Reshaping a minibinder against an F5/8 type C domain

Let us begin with a cysteine. It sat on a strand near the N-terminus of our target, an F5/8 type C domain-containing protein from Sporadotrichida, and a 64-residue minibinder was modelled around it. Every structure and every change in binding here was computed, and none was measured in the lab.

The target sequence: MEVKCATSFDERFDPNNVLNKDSKKFWVTTGLYPHELLIDLGGTKPINEIKFISTGARKIVIEGCKTTNASEFKKVGESKELMNKTGIQNETVRLTDAAPYCLIKFTIQEGWDDFTSVHNIDFN

The starting binder: MKFVKVRLDDSDFEIPVPETLLKQAKREIKKRGLKSLNVAFYLDGKNIRVKVTLDGKVLEIEEQ

That cysteine was the target's C5, and the binder's M1, F3, Y42 and L43 gathered against it. The binder's third strand ran alongside, with backbone hydrogen bonds from Y42 to the target's A6 and from D44, just beyond the strand, to the target's K4. The binder's first helix lay across the target's loop of L32, Y33 and P34. A script chose the swaps, always in the binder, and each design was compared with the best so far, which I will call the baseline.

1. Against the target, L43W with Q64F made for a much worse predicted binder. L43, on the third strand, had rested against the target's C5, while Q64, at the chain's end, only grazed the target's E11. Tryptophan may have fitted poorly in the leucine's place, but the design had no reliable pose in which to check. We stayed with the starting binder.

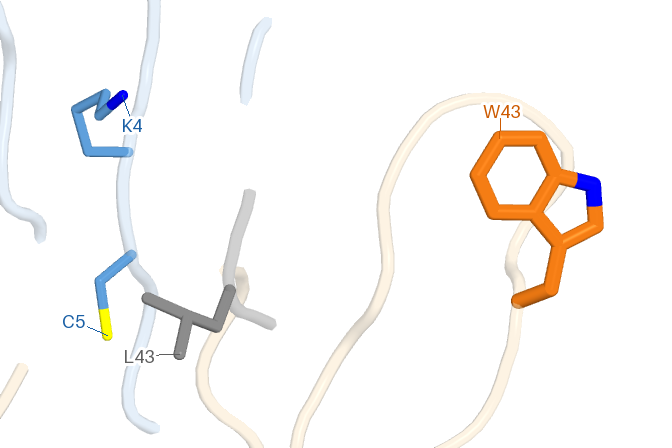
L43W near the target's K4 and C5, with the variant laid onto the baseline's pose; in close-ups the old side chain is gray, the new one orange and the target's residues blue. The close-ups each come from a single predicted structure, whose polar contacts are dashed; only those that persist from model to model count as bonds in the text.

2. If L37V and F41Q were made, binding would probably be badly compromised. Both sat on the third strand, where L37 brushed the target's L32 and F41 leaned on its T7. Glutamine replaced a flat, nonpolar ring with a flexible amide, plausibly a poorer partner for the threonine's methyl group. The model could not place this binder with confidence.

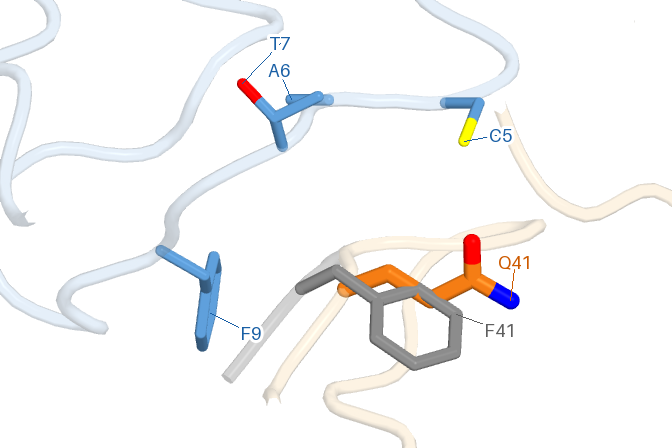
F41Q beside the target's C5, A6, T7 and F9.

3. With A25L and Y42I, the predicted grip on the target loosened sharply. A25, on the helix, had hardly reached the target's L32. Y42, however, had spread over the target's V3 through A6, F9 and P15, and hydrogen-bonded to its N16. Isoleucine has neither the broad ring nor the hydroxyl, so I suspected that swap, though no trustworthy pose emerged.

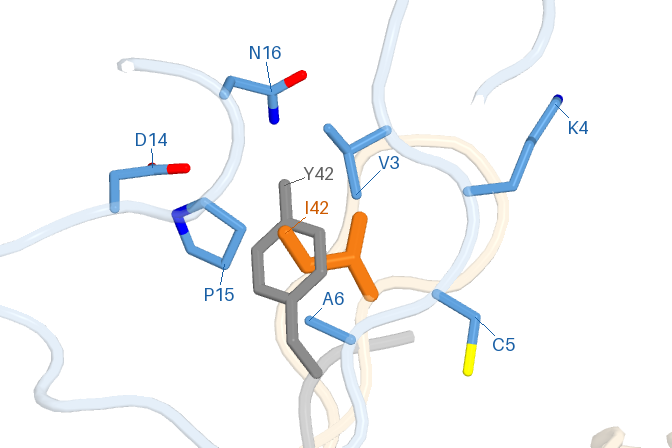
Y42I among the target's V3, K4, C5, A6, P15 and N16.

4. Q24A with F41Y made for a far worse binder in the prediction. Q24 had reached from the helix across the target's L32, Y33 and P34, hydrogen-bonding to the backbone of P34. Alanine cut that reach, while tyrosine added a hydroxyl to the ring beside the target's T7. Without a dependable pose, this design could not tell us which swap mattered.

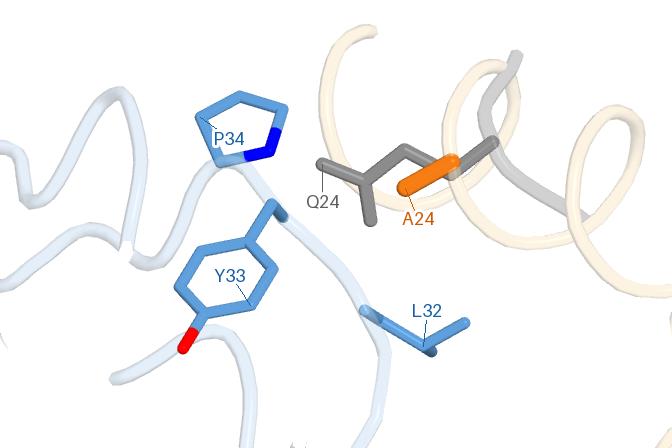
Q24A facing the target's L32, Y33 and P34.

5. If M1N and Y42I were made, we would expect binding to suffer severely. M1 had nestled among the target's C5, E36, L38 and K105, with a backbone hydrogen bond to its A70. Asparagine is short and polar, an unlikely substitute for methionine against a leucine and a cysteine. The ring of Y42 was gone again too, and the placement was uncertain.

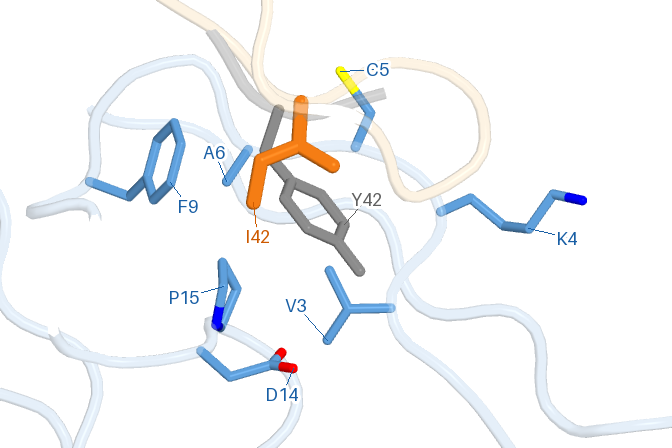
Y42I near the target's C5, A6, F9 and P15, with the variant laid onto the baseline's pose.

6. The modelled grip of the K2E, Q24A and F41Y variant loosened greatly. This was design 4 plus a charge reversal at K2, a loop residue with no lasting hold on the target. Once again there was no convincing pose, so the extra swap had rescued nothing.

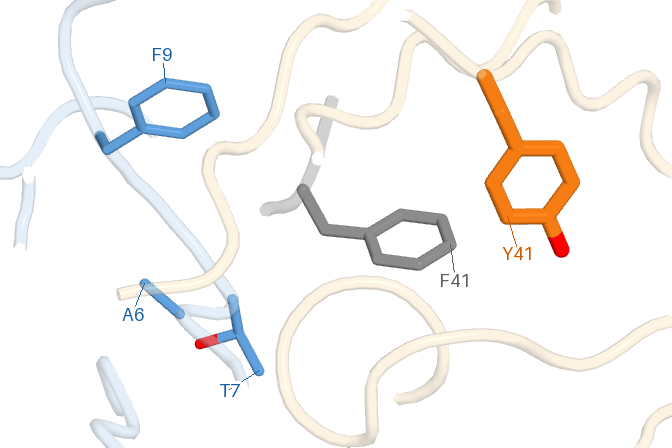
F41Y near the target's A6, T7 and F9, with the variant laid onto the baseline's pose.

7. M1Y with D44Y made for a much poorer predicted binder. D44 had held the target's K4 through both a backbone hydrogen bond and a salt bridge. Tyrosine removed its charge, and at position 1 put a stiff ring where methionine could bend around the target's C5 and L38. Either swap might have been responsible, and the binding geometry remained unresolved.

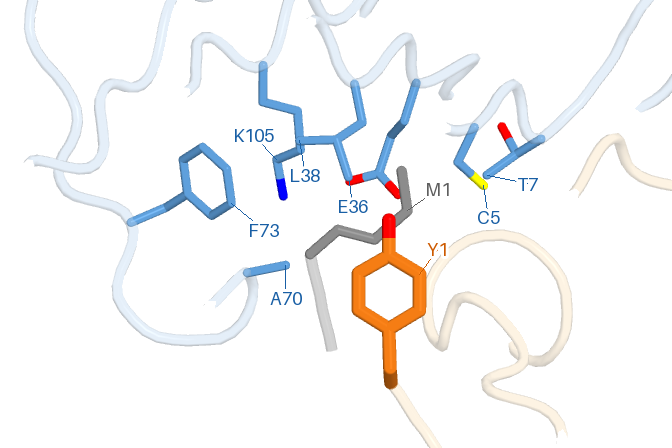
M1Y near the target's C5, E36, L38 and K105, with the variant laid onto the baseline's pose.

8. If Q24F and D44Q were made, binding would probably be heavily compromised. Phenylalanine brought bulk against the target's L32 to P34 loop and may have crowded it. Glutamine at 44 could still offer its backbone to the target's K4, but might have changed how the binder's own loop turned. No firm pose was available to test either idea.

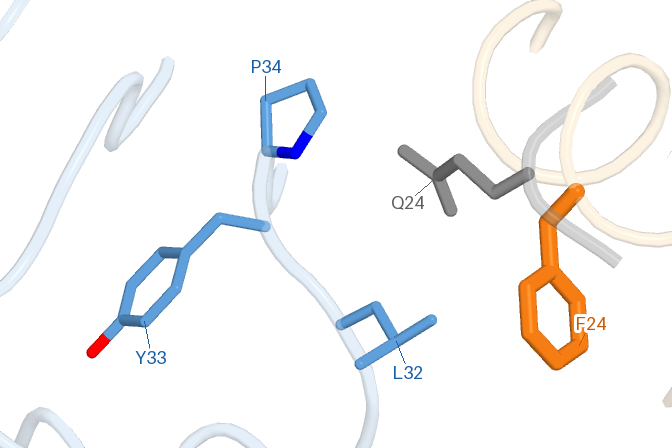
Q24F against the target's L32, Y33 and P34.

9. With F41N, L43Y and N47A, the computed grip loosened drastically. The original side chains had touched the target's T7, C5 and F9, respectively. Notice that both strand neighbours of Y42 changed, one shrinking and one growing, which could have upset the fit along the target's strand. The model found no arrangement it trusted.

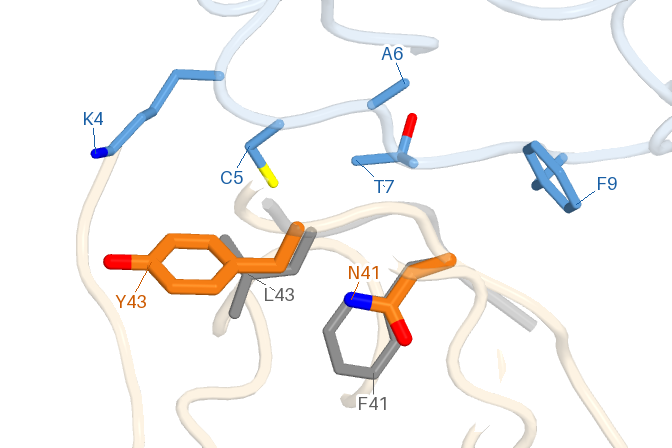
F41N and L43Y along the target's K4, C5, A6, T7 and F9.

10. Against the target, K2R, L43M and R49K made for a far worse predicted binder. These were mild swaps: lysine could in principle keep R49's salt bridge to the target's E11, and methionine could still cover its C5. Yet no reliable pose survived. Perhaps leucine's branched shape mattered, but the contacts did not explain so large a drop.

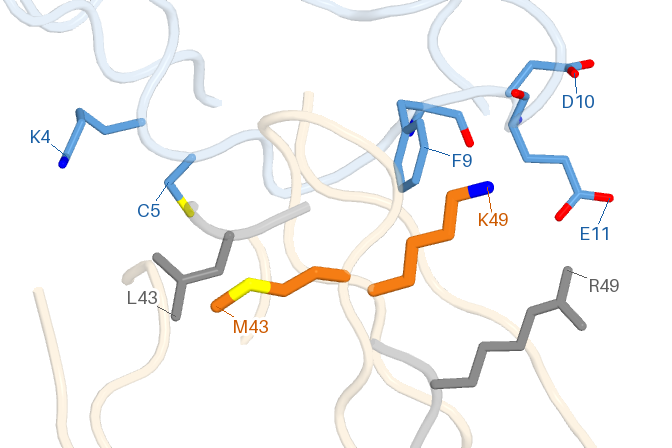
L43M and R49K near the target's K4, C5, F9 and E11, with the variant laid onto the baseline's pose.

11. If A40M and L43R were made, binding would likely be seriously impaired. Here we did have contacts to read. A40 had skimmed the target's T7 and S8, and methionine now reached its F9, but R43 only brushed the target's K4 and C5. The binder also lost M1's contact with the target's K105, Y42's packing on its A6 and R49's salt bridge to its E11. I inferred that the longer side chains had eased the interface apart.

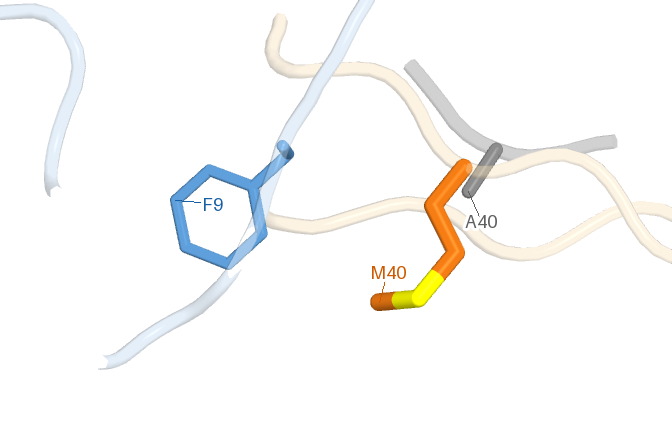
A40M beside the target's F9.

12. The grip of the T20Y and R49N variant was predicted to loosen steeply. T20, on the helix, had tucked against the target's P34 and E36 and hydrogen-bonded to that glutamate. Tyrosine carries its hydroxyl much farther out and may have been too large. Asparagine at 49 gave up the charge facing the target's E11. The pose was too uncertain to separate these effects.

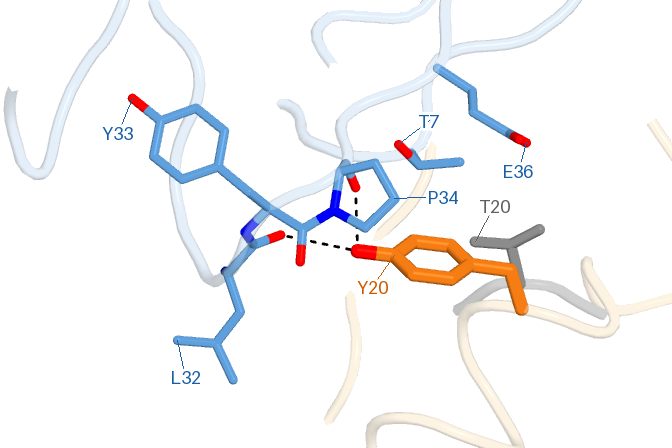
T20Y near the target's L32, Y33, P34 and E36.

13. L37M with Y42D made for a much worse modelled binder. Methionine altered only a glancing contact with the target's L32. Aspartate, though, put a small charged group where tyrosine had covered the target's nonpolar V3, F9 and P15. That seemed the likelier cause, although the binder could not be placed reliably.

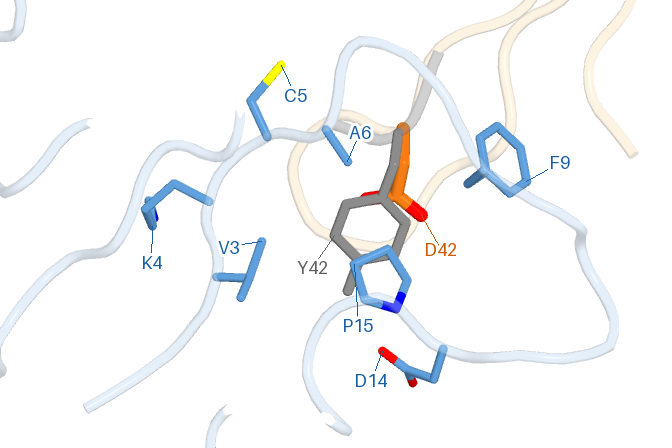
Y42D among the target's V3, C5, A6, F9 and P15.

14. If F3E and Y42H were made, binding would probably be deeply compromised. F3, on the first strand, had helped cover the target's C5, a job that suits glutamate poorly. Histidine kept a ring at 42, but a smaller, more polar one, with less reach toward the target's N16. No credible pose resulted, and the starting binder remained the baseline.

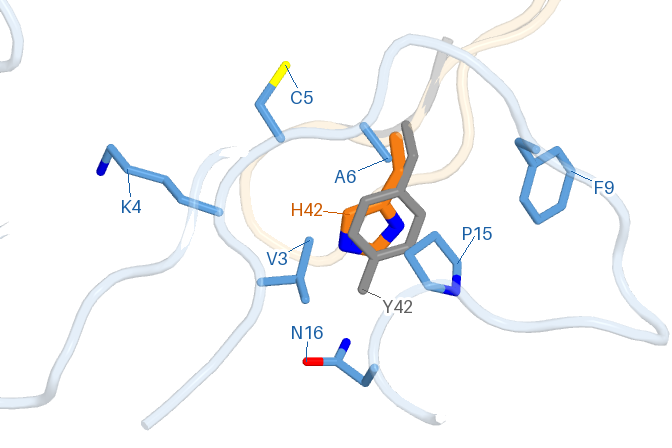
Y42H near the target's C5, A6, F9, P15 and N16.

15. With Q24A and A40S, the predicted grip on the target tightened. S40 lay against the target's F9 and made a backbone-to-backbone hydrogen bond with it, apparently extending the strand's hold. A24 kept only the target's L32, but the binder's R27 now hydrogen-bonded to the backbone of the target's Y33, and the binder's L37 settled onto L32. The gain came even though T20 left the target's P34 and the salt bridges from D44 and R49 disappeared. Neither swap could take sole credit, but the result cast suspicion on F41Y in designs 4 and 6. This became the baseline.

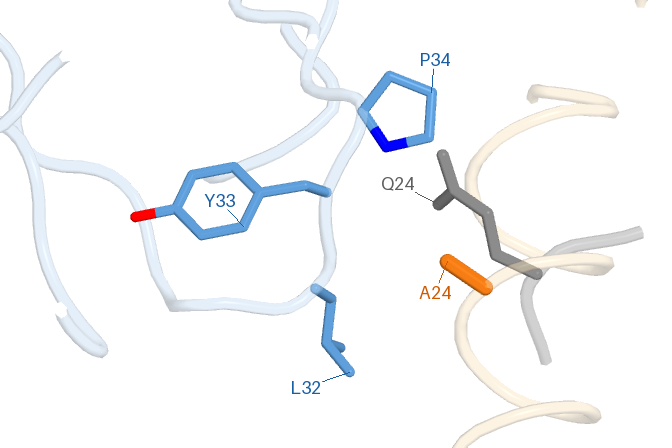
Q24A beside the target's L32, Y33 and P34.

16. On that baseline, M1Y, R27Q and D44P made for a far worse predicted binder. Tyrosine again replaced the methionine by the target's C5, and glutamine shortened the side chain that had reached the backbone of its Y33. Proline lacks an amide hydrogen and restricts the chain, so it may have disturbed the backbone bond to the target's K4. With the pose in doubt, we kept design 15.

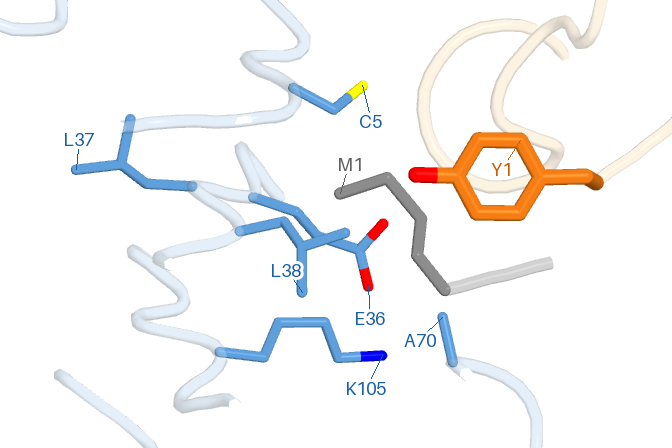
M1Y near the target's C5, E36, L38, A70 and K105, with the variant laid onto the baseline's pose.

17. If V6A, D9V and S36T were made, binding would probably be improved. None of these binder positions, one on the first strand and two in loops, touched the target consistently before or after. T20 did regain its contact with the target's P34, so a subtle adjustment of the binder's fold was possible, but the contacts offered no direct explanation. All three swaps joined the baseline.

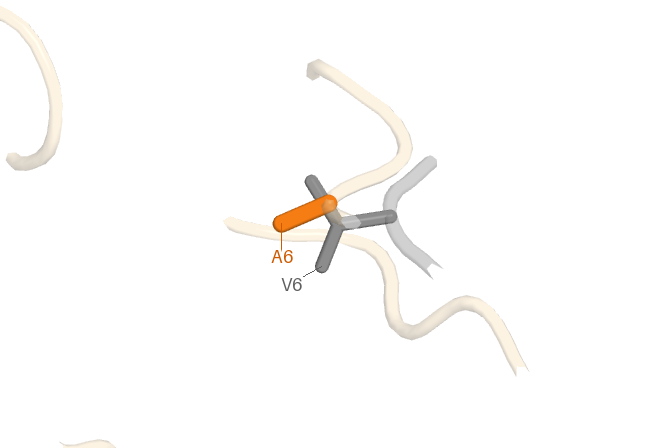
V6A, with no target residue close enough to be drawn.

18. The computed grip of the F3H, S40R and F41I variant loosened dramatically. Histidine made the cover over the target's C5 more polar, and isoleucine removed the ring from its T7. Arginine put a long chain where serine had bonded through its backbone to the target's F9. As with methionine, size at 40 may have been a problem, but there was no secure pose. Design 17 stayed the baseline.

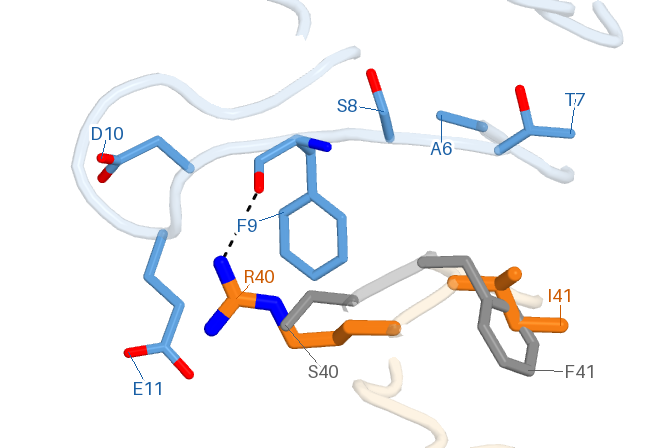
S40R and F41I along the target's A6, T7, S8, F9 and E11.

19. L37D, L43F and Q64N made for a much worse binder in the model. The whole pose changed: F43 met the target's N84, T86 and G87, far from where leucine had covered its C5. D37 and N64 made no lasting contact. Offering a charge to the target's L32 and a ring to its C5 may have spoiled the original fit, and the baseline stood.

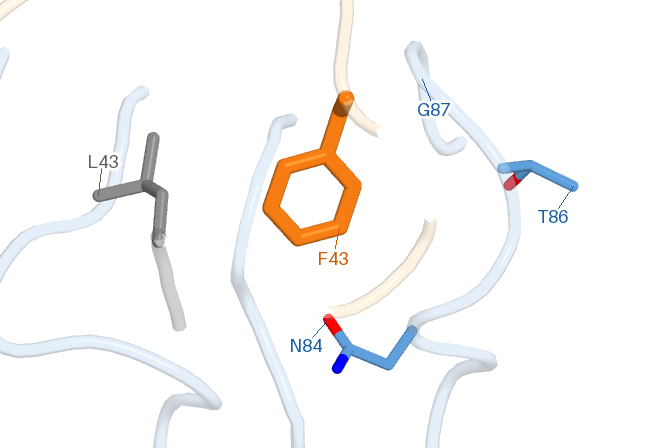
L43F by the target's N84, T86 and G87, with the baseline binder laid onto this design's pose.

The best overall was design 17, carrying V6A, D9V, Q24A, S36T and A40S. It had a confidently modelled interface and was predicted to bind far better than the starting binder.

The final binder: MKFVKARLVDSDFEIPVPETLLKAAKREIKKRGLKTLNVSFYLDGKNIRVKVTLDGKVLEIEEQ

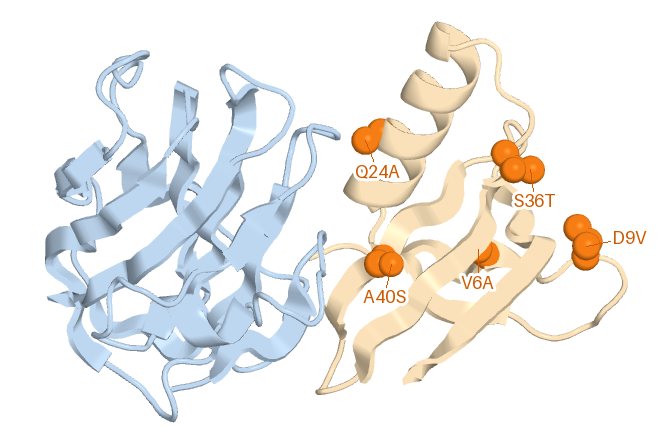
The whole final complex, with the target pale blue, the binder pale orange and the side chains that differ from the start as orange spheres.

So what did this target want? Since swaps always came in groups, these lessons are inferences. The predictions favored a binder strand held by backbone hydrogen bonds, from S40, Y42 and D44 to the target's F9, A6 and K4. Along it they favored a small residue at 40, phenylalanine at 41 against the target's T7, tyrosine at 42 spanning its nonpolar patch and reaching its N16, and leucine at 43. That leucine joined the binder's M1 and F3 in a hydrophobic cover over the target's C5.

On the other side, they favored a compact T20 bonding to the target's E36, a small A24 and a nonpolar L37 against its L32, and a long R27 reaching the backbone of its Y33. The starting salt bridges appeared dispensable. What the predictions discouraged was bulk at binder positions 20, 24 and 40, and replacing M1, F3, D44 or any residue from 41 to 43, where even similar side chains appeared only in designs expected to bind much worse.